Minibinder mutations against Ferrimonas SufE

The chemical problem at this site on the Fe-S metabolism protein SufE from Ferrimonas is its mixed surface. Arginines sit among aromatic and aliphatic side chains, next to loops carrying serines and acidic residues. A binder has to cover the greasy parts while compensating any polar groups it takes away from water.

Target sequence: MIPSEAAFRENPVGPTLTREQLDAELKAQGHWQGRYRLLMKLGSRMPALAPQWHKADAEVAGCESATWLYHQELEGRHYFLADSEARIVRGLLVLVLAACNGRSSAELAQVGLDEWFRELGLADHLSPSRASGLNAVVRQILALADQI

Starting 79-residue minibinder: SAREQAQYEAAEAVLFRLLIGGIESEALFIRRSVEALARKMGKRRLRKMIEALYEEYGKDDPASRRIINKMFEELDKLQ

Predicted structure:
């Protein structure tokens, strides 16, 4: 059982809180510390998953903090809902979902998340455990979208 | 003073870097960083900085709270 189609469609991350908007907000900070302080706040702009959706089979393996990912394909486009116990991870998930939500499989293959995170200067300050967990989420997103 | 403010800001950056990391992968780094900062600025000033992090992040974020509590533990071990 997964969240309803309405929950996926109503998620503002992607269609309303866009990658372009987030890129501009983060670049306006001018310094890695300011960008990470913004990330600590960004998670509140993403809907939390209700506790009933904190299911073991939706957990992303390899994340130090509990992290959940749900996927639905609607009309040839992929939609994701995510949550995490860690506030910094929720902020990183906002960036990931803004880049990935509402895209076709072909578009997802070209989102360039690694390049975007390097451009923002986030990669240089990401701890090994945070980097490993984030990579696990991205791999799962791509796998879910590439099932066909 | 300007020097004290620069020292405070440098210490704050170190603590914040630890805060955004994971507890399992960073525990030894937390110990070494707290030890170094306590030597540079003293335990009393460092404790106040860690308390400020708890106030801002530790109340509502279990992951941050675990890291901040580790910072307090390491500080309390120092002579």
């Amino acid at each position: 059982m997964i969240p309803s189609e309405a929950a996926f469609r109503e998620n503002p991350v992607g269609p309303t809180l866009t990658r372009e908007q987030l890129d501009a907000e983060l670049k306006a900070q001018g310094h890695w510390q300011g960008r990470y302080r913004l990330l600590m706040k960004l998670g509140s702009r993403m809907p939390a998953l209700a506790p009933q959706w904190h299911k073991a089979d939706a957990e992303v393996a390899g994340c130090e903090s509990a992290t959940w990912l749900y996927h639905q394909e609607l009309e040839g486009r992929h939609y994701f809902l995510a949550d995490s116990e860690a506030r910094i991870v929720r902020g990183l998930l906002v960036l990931v979902l803004a880049a990935c939500n509402g895209r076709s499989s072909a578009e997802l293959a070209q989102v360039g998340l690694d390049e975007w995170f390097r451009e923002l200067g986030l990669a240089d300050h990401l701890s090994p455990s945070r980097a490993s967990g984030l990579n696990a989420v991205v791999r799962q997103i791509l796998a879910l979208a590439d099932q066909i | 003073s300007a020097r004290e403010q620069a020292q405070y800001e440098a210490a704050e950056a170190v603590l914040f870097r630890l805060l955004i990391g994971g507890i399992e992968s960073e525990a030894l780094f937390i110990r070494r960083s707290v030890e170094a900062l306590a030597r540079k600025m003293g335990k009393r000033r460092l404790r106040k900085m860690i308390e400020a992090l708890y106030e801002e992040y530790g109340k509502d974020d279990p992951a941050s709270r675990r890291i901040i509590n580790k910072m307090f533990e390491e500080l309390d071990k120092l002579q």

All structures and outcomes here were computed, with the effect of each mutation inferred from a modelled interface and nothing measured.

At the start, the binder's first helix lay against target Gln33, Tyr36, Arg37 and Met40, and the loop after it approached target Glu64 and Ser129. Binder Tyr57 and Asp61 met target Arg87. Each design was made from the current lead and compared with it.

1. The predicted consequence of I20E/A63D was greatly weakened binding. Binder Ile20, in the first helix, had packed against target Tyr36 and Ile88, and binder Ala63, in the fourth, against target Ala86. The variant could not be docked reliably. Putting charges against those largely nonpolar partners may have been costly, but neither mutation was tested alone.

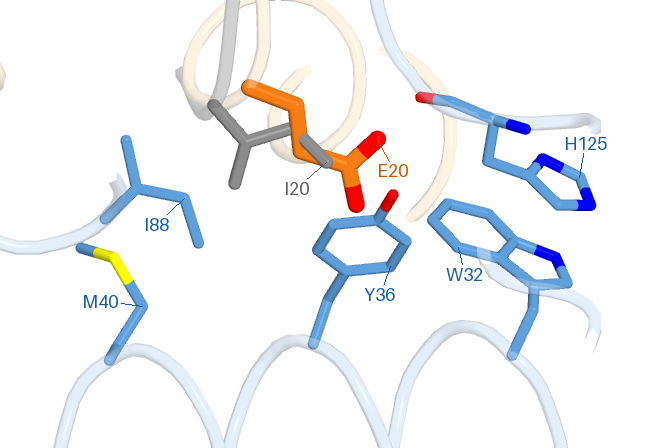
I20E laid onto the earlier pose near target Tyr36 and Ile88, with the old side chain gray, the new one orange and target residues blue. Dashes in these pictures mark polar contacts in a single prediction; some don't hold up in repeat predictions, and the text doesn't count them.

2. With I20V/S64N, modelled binding came out much weaker than for the current lead. Binder Val20 still touched target Tyr36 but no longer reached Ile88, while binder position 64 only grazed target Met40 with either side chain. Binder Phe16 also came off Met40, and Leu19 moved onto it. Disturbed packing may explain the loss, though the two mutations could not be separated.

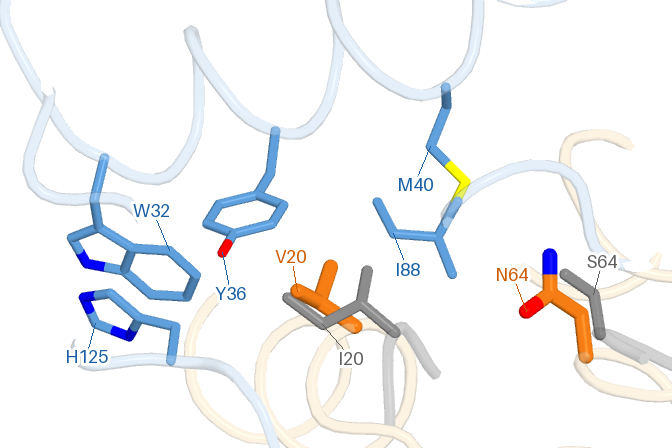
I20V/S64N with target Tyr36, Met40 and Ile88.

3. When L15F/G22D went into the binder, predicted affinity rose, and this design became the current lead. Neither new side chain made much contact: binder Phe15 brushed target Met40, and Asp22, in the loop after the first helix, brushed target Asp124, His125 and Ser127. However, the whole pose shifted. Binder Glu9 gained a salt bridge to target Arg37, Glu9 and Glu12 gained hydrogen bonds to target Gln33, and binder Glu24 moved away from the like charge of target Glu64. The benefit probably came from this repositioning, and neither mutation could claim it alone.

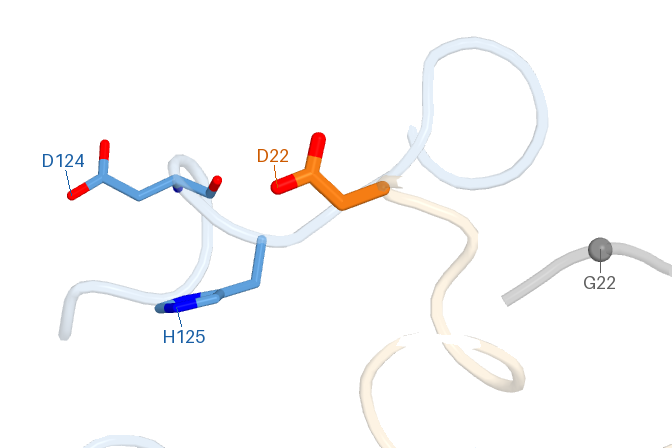
G22D near target Asp124 and His125, with the old binder laid onto the new pose.

4. Relative to the current lead, R17N/L19V weakened the predicted association. In the shifted pose, binder Arg17 rested on target Trp32, which Asn17 hardly reached. Binder Leu19 had packed against target Met40 and Ile88 and made a backbone hydrogen bond to Arg130, whereas Val19 kept only Ile88. Both first-helix side chains became shorter, so lost reach was a plausible cause.

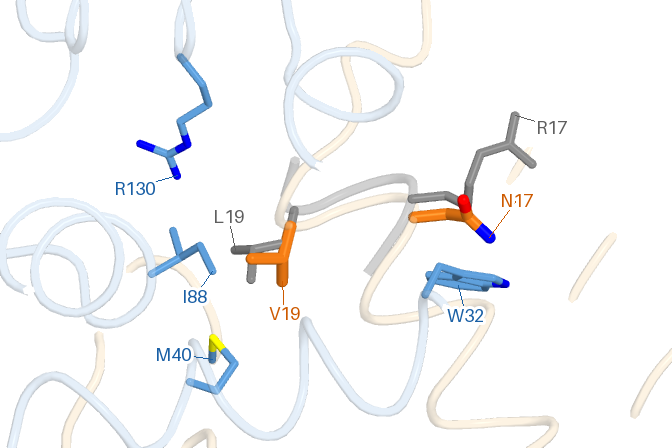
R17N/L19V with target Trp32, Met40, Ile88 and Arg130.

5. According to the prediction, the E56D/Y57A variant bound worse than the current lead. In the binder's third helix, Asp56 retained a backbone hydrogen bond to target Arg87 but lost the salt bridge that the longer Glu56 had made. Ala57 also made a backbone hydrogen bond there, but gave up the tyrosine's packing against target Met40 and Arg87. Either loss could have mattered.

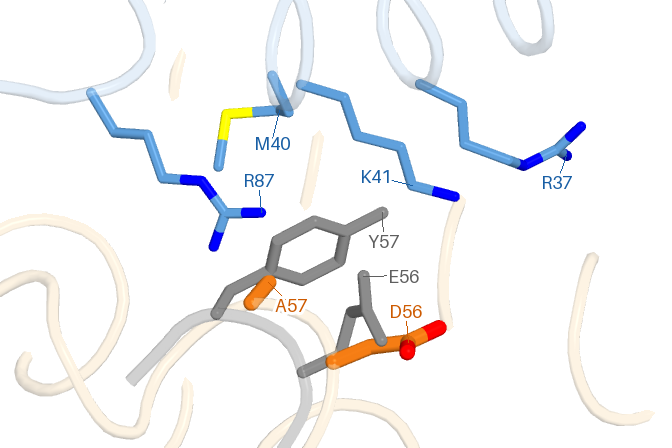
E56D/Y57A with target Met40 and Arg87.

6. The computed consequence of A13R was essentially preserved binding. Binder Ala13 had touched target Trp32, and Arg13 kept that contact while adding packing and a hydrogen bond with target Gln33. Elsewhere, binder Ile20 left target Leu126 and binder Tyr57 left target Arg87. The gains and losses may have cancelled, and the mutation was not carried forward.

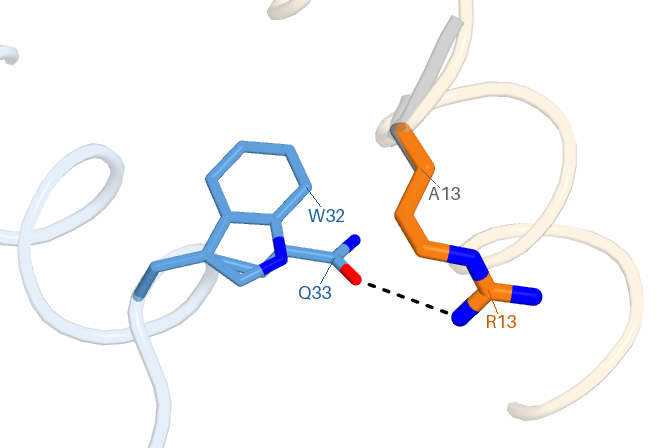
A13R with target Trp32 and Gln33.

7. With E12Y, predicted binding came out far weaker than for the current lead. Binder Glu12 had linked the first helix to the target through a hydrogen bond to Gln33 and a salt bridge to Arg37. The tyrosine variant had no dependable pose. A bulky neutral ring was presumably a poor substitute for a carboxylate facing an arginine.

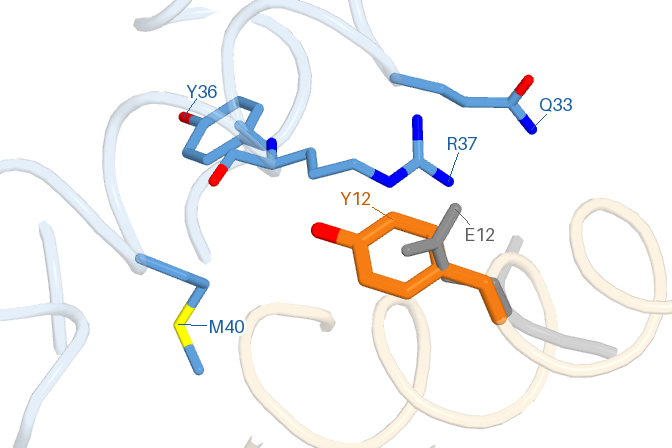
E12Y with target Gln33, Tyr36, Arg37 and Met40.

8. When F15S/L19I went into the binder, modelled affinity fell sharply. Binder Phe15 had only skimmed target Met40, and Ser15 made no lasting contact. Neither did Ile19, so the leucine's contacts with target Met40, Ile88 and Arg130 disappeared. The salt bridge from binder Glu56 to target Arg87 went too. Isoleucine, like valine in design 4, branches at the beta carbon and may have fitted poorly here, although both came with a second mutation.

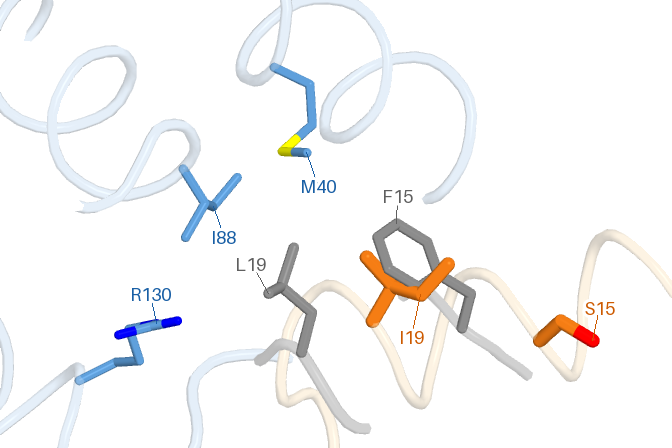
F15S/L19I with target Met40, Ile88 and Arg130.

9. Relative to the current lead, E12H greatly weakened the computed association. Binder His12 packed against target Arg37 and hydrogen-bonded to it, but the salt bridge and the bond to target Gln33 were gone. Binder Glu9 also lost its backbone hydrogen bond to Gln33. A mostly neutral imidazole apparently could not replace the charged pairing.

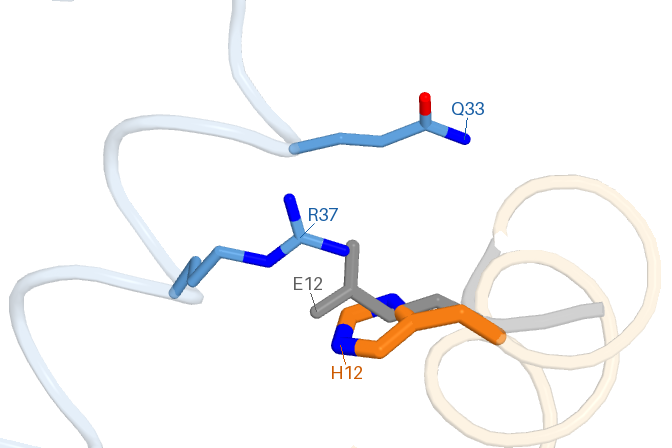
E12H with target Gln33 and Arg37.

10. According to the prediction, the E12D variant bound worse than the current lead. Binder Asp12 kept both the hydrogen bond to target Gln33 and the salt bridge to Arg37. However, binder Ala13 came off target Trp32 and Phe16 off Gln33, and a new salt bridge from binder Asp60 to target Arg87 did not compensate. An acid shorter by one methylene may have held its partners at the expense of nearby packing.

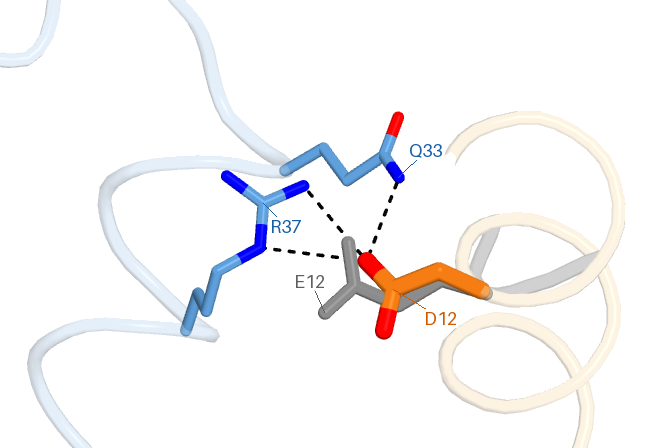
E12D with target Gln33 and Arg37.

11. The predicted consequence of E12D/I20L was weakened binding. Binder Asp12 behaved as before, though this time Glu9 lost its salt bridge to target Arg37. Binder Leu20 kept the isoleucine's packing on target Tyr36 and His125 and its backbone hydrogen bonds with Ser127, but lost Leu126. Since E12D had been unfavorable alone, this showed only that leucine did not rescue it.

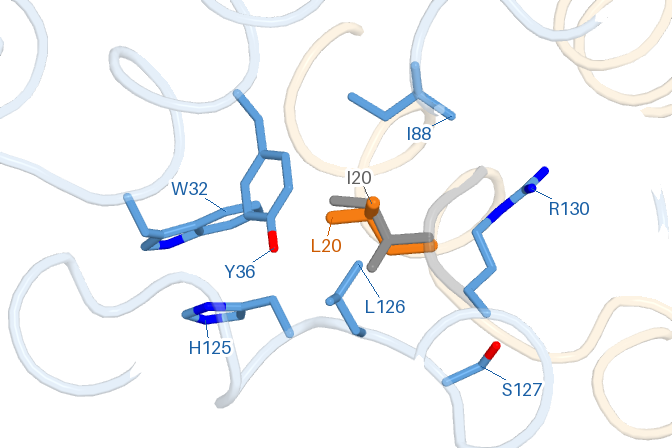
I20L with target Tyr36, His125, Leu126 and Ser127.

12. With I20N, modelled binding came out stronger, and this design became the current lead, retaining L15F/G22D. Binder Asn20 still packed against target Tyr36 and Leu126, and its side chain added hydrogen bonds to the backbone of target His125 and Ser127. An amide can satisfy exposed backbone groups as isoleucine cannot, which probably explained the gain. Binder Asp22 also settled onto target Ser127, despite coming near the like charge of target Glu64. Binder Ala13, Phe16 and Arg17 all left target Trp32.

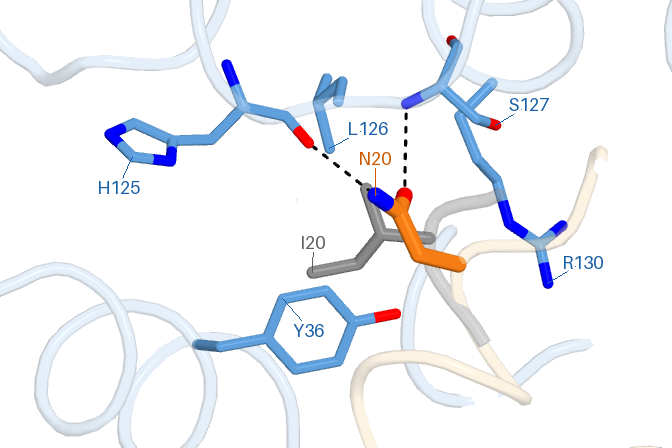
I20N with target Tyr36, His125, Leu126 and Ser127.

13. When D22L went into the binder, predicted affinity fell steeply. In the current lead, binder Asp22 lay along target Ser127, Pro128 and Ser129, hydrogen-bonding to both the backbone and the side chain of Ser129. Leu22 made no persistent contact, and the first helix regained its contacts with target Trp32. Losing the polar attachment apparently outweighed any relief from repulsion by target Glu64.

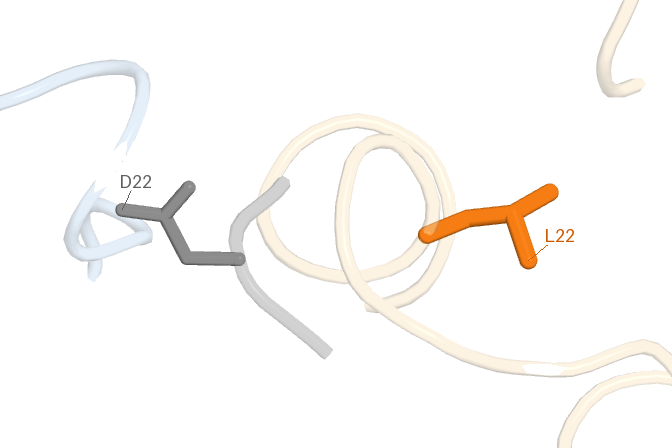
D22L with the old binder laid onto the new pose and no target residue near enough to draw.

14. Relative to the current lead, R3E weakened the predicted association. Binder position 3, near the start of the first helix, had no steady contact with the target as either arginine or glutamate. Binder Asp22 lost its packing on target Ser129, but the contacts did not explain how this distant charge reversal acted.

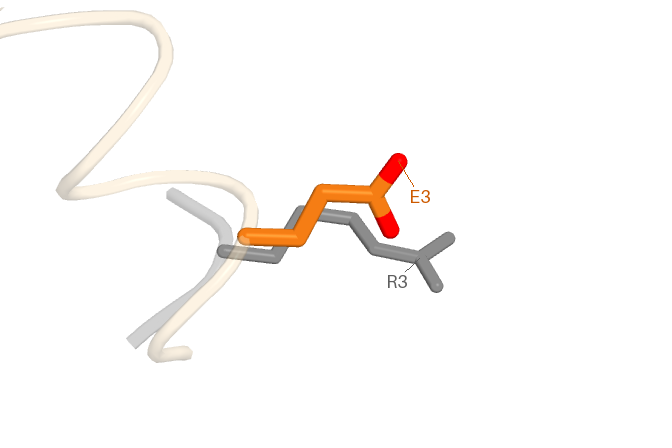
R3E, with no target residue close enough to be shown.

15. According to the prediction, the E12L/N20D variant bound worse than the current lead. Binder Leu12 packed on target Gln33 but lost Arg37, while binder Glu9 picked up a hydrogen bond to Gln33. Binder Asp20 stayed bonded to target Ser127 but lost Tyr36 and the hydrogen bond to the His125 backbone, perhaps because a carboxylate lacks the amide's donor. The contacts left it unclear why this pair cost less than tyrosine or histidine at position 12 had in the earlier lead.

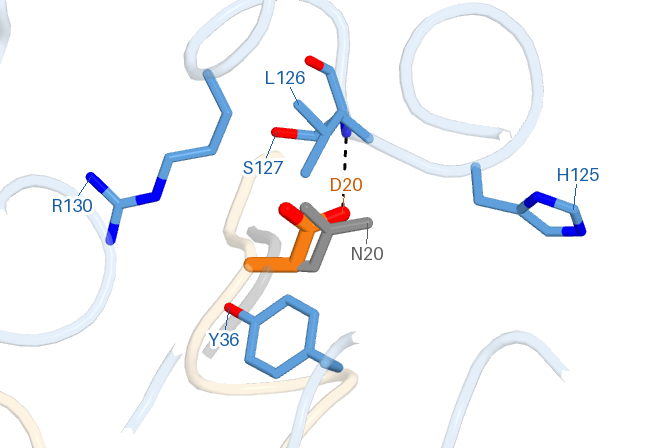
N20D with target Tyr36, His125, Leu126 and Ser127.

16. The modelled consequence of E12S was greatly weakened binding. Binder Ser12 scarcely reached target Gln33 or Arg37, both of which the glutamate had engaged. Binder Glu9 lost its own salt bridge to Arg37, and Phe16 came off target Met40. This suggested that Glu12 helped seat the surrounding stretch of helix.

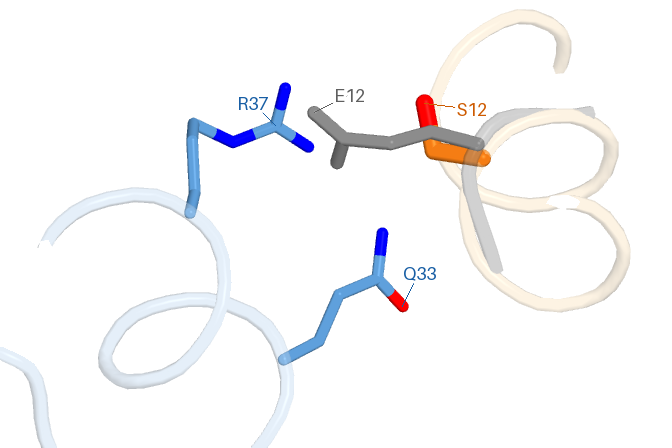
E12S with target Gln33 and Arg37.

17. With D22S, predicted binding came out weaker than for the current lead. Binder Ser22 only brushed target Ser127 and made none of the aspartate's bonds to Ser129. Binder Asn20 also lost its side-chain hydrogen bonds to the backbone of target His125 and Ser127, while the first helix again contacted target Trp32. Asp22 therefore seemed to help hold Asn20 in place, a job that a small hydroxyl did not do.

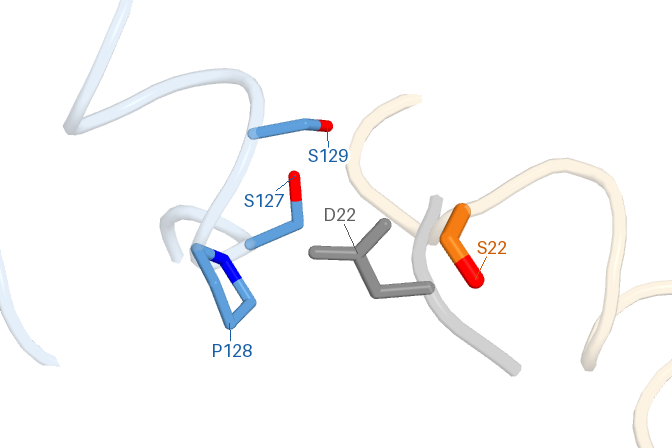
D22S with target Ser127, Pro128 and Ser129.

The best overall was design 12, carrying L15F/I20N/G22D. It had a confidently modelled interface and was predicted to bind far better than the starting minibinder.

Final sequence: SAREQAQYEAAEAVFFRLLNGDIESEALFIRRSVEALARKMGKRRLRKMIEALYEEYGKDDPASRRIINKMFEELDKLQ

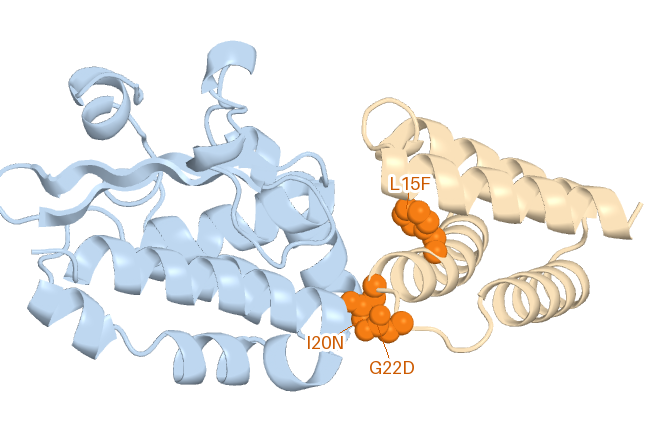
The final complex, with the target pale blue, the binder pale orange and the side chains that differ from the start as orange spheres.

For this target, the predictions favored polar attachments on either side of a hydrophobic patch. On one side, binder Glu12, supported by Glu9, engaged target Gln33 and Arg37. Both charge and length seemed to count, since every design that replaced Glu12 fared worse. On the other side, the target loop from His125 to Ser129 favored an amide at binder position 20 and an aspartate at 22, apparently for their hydrogen bonds.

Between them, binder Phe16 covered target Tyr36 and Met40, with Leu19 and Tyr57 also on Met40, while binder Glu56, Asp60 and Asp61 gathered around target Arg87. Evidence for these positions was less direct, coming from paired mutations or contacts alone.

The predictions argued against short or neutral replacements for binder Glu12, leucine or serine at 22, and glutamate at 3. More tentatively, they disfavored beta-branched residues at 19, valine or an acid at 20, and trimming positions 56 and 57. Added contact with target Trp32 was not by itself a sign of better predicted binding.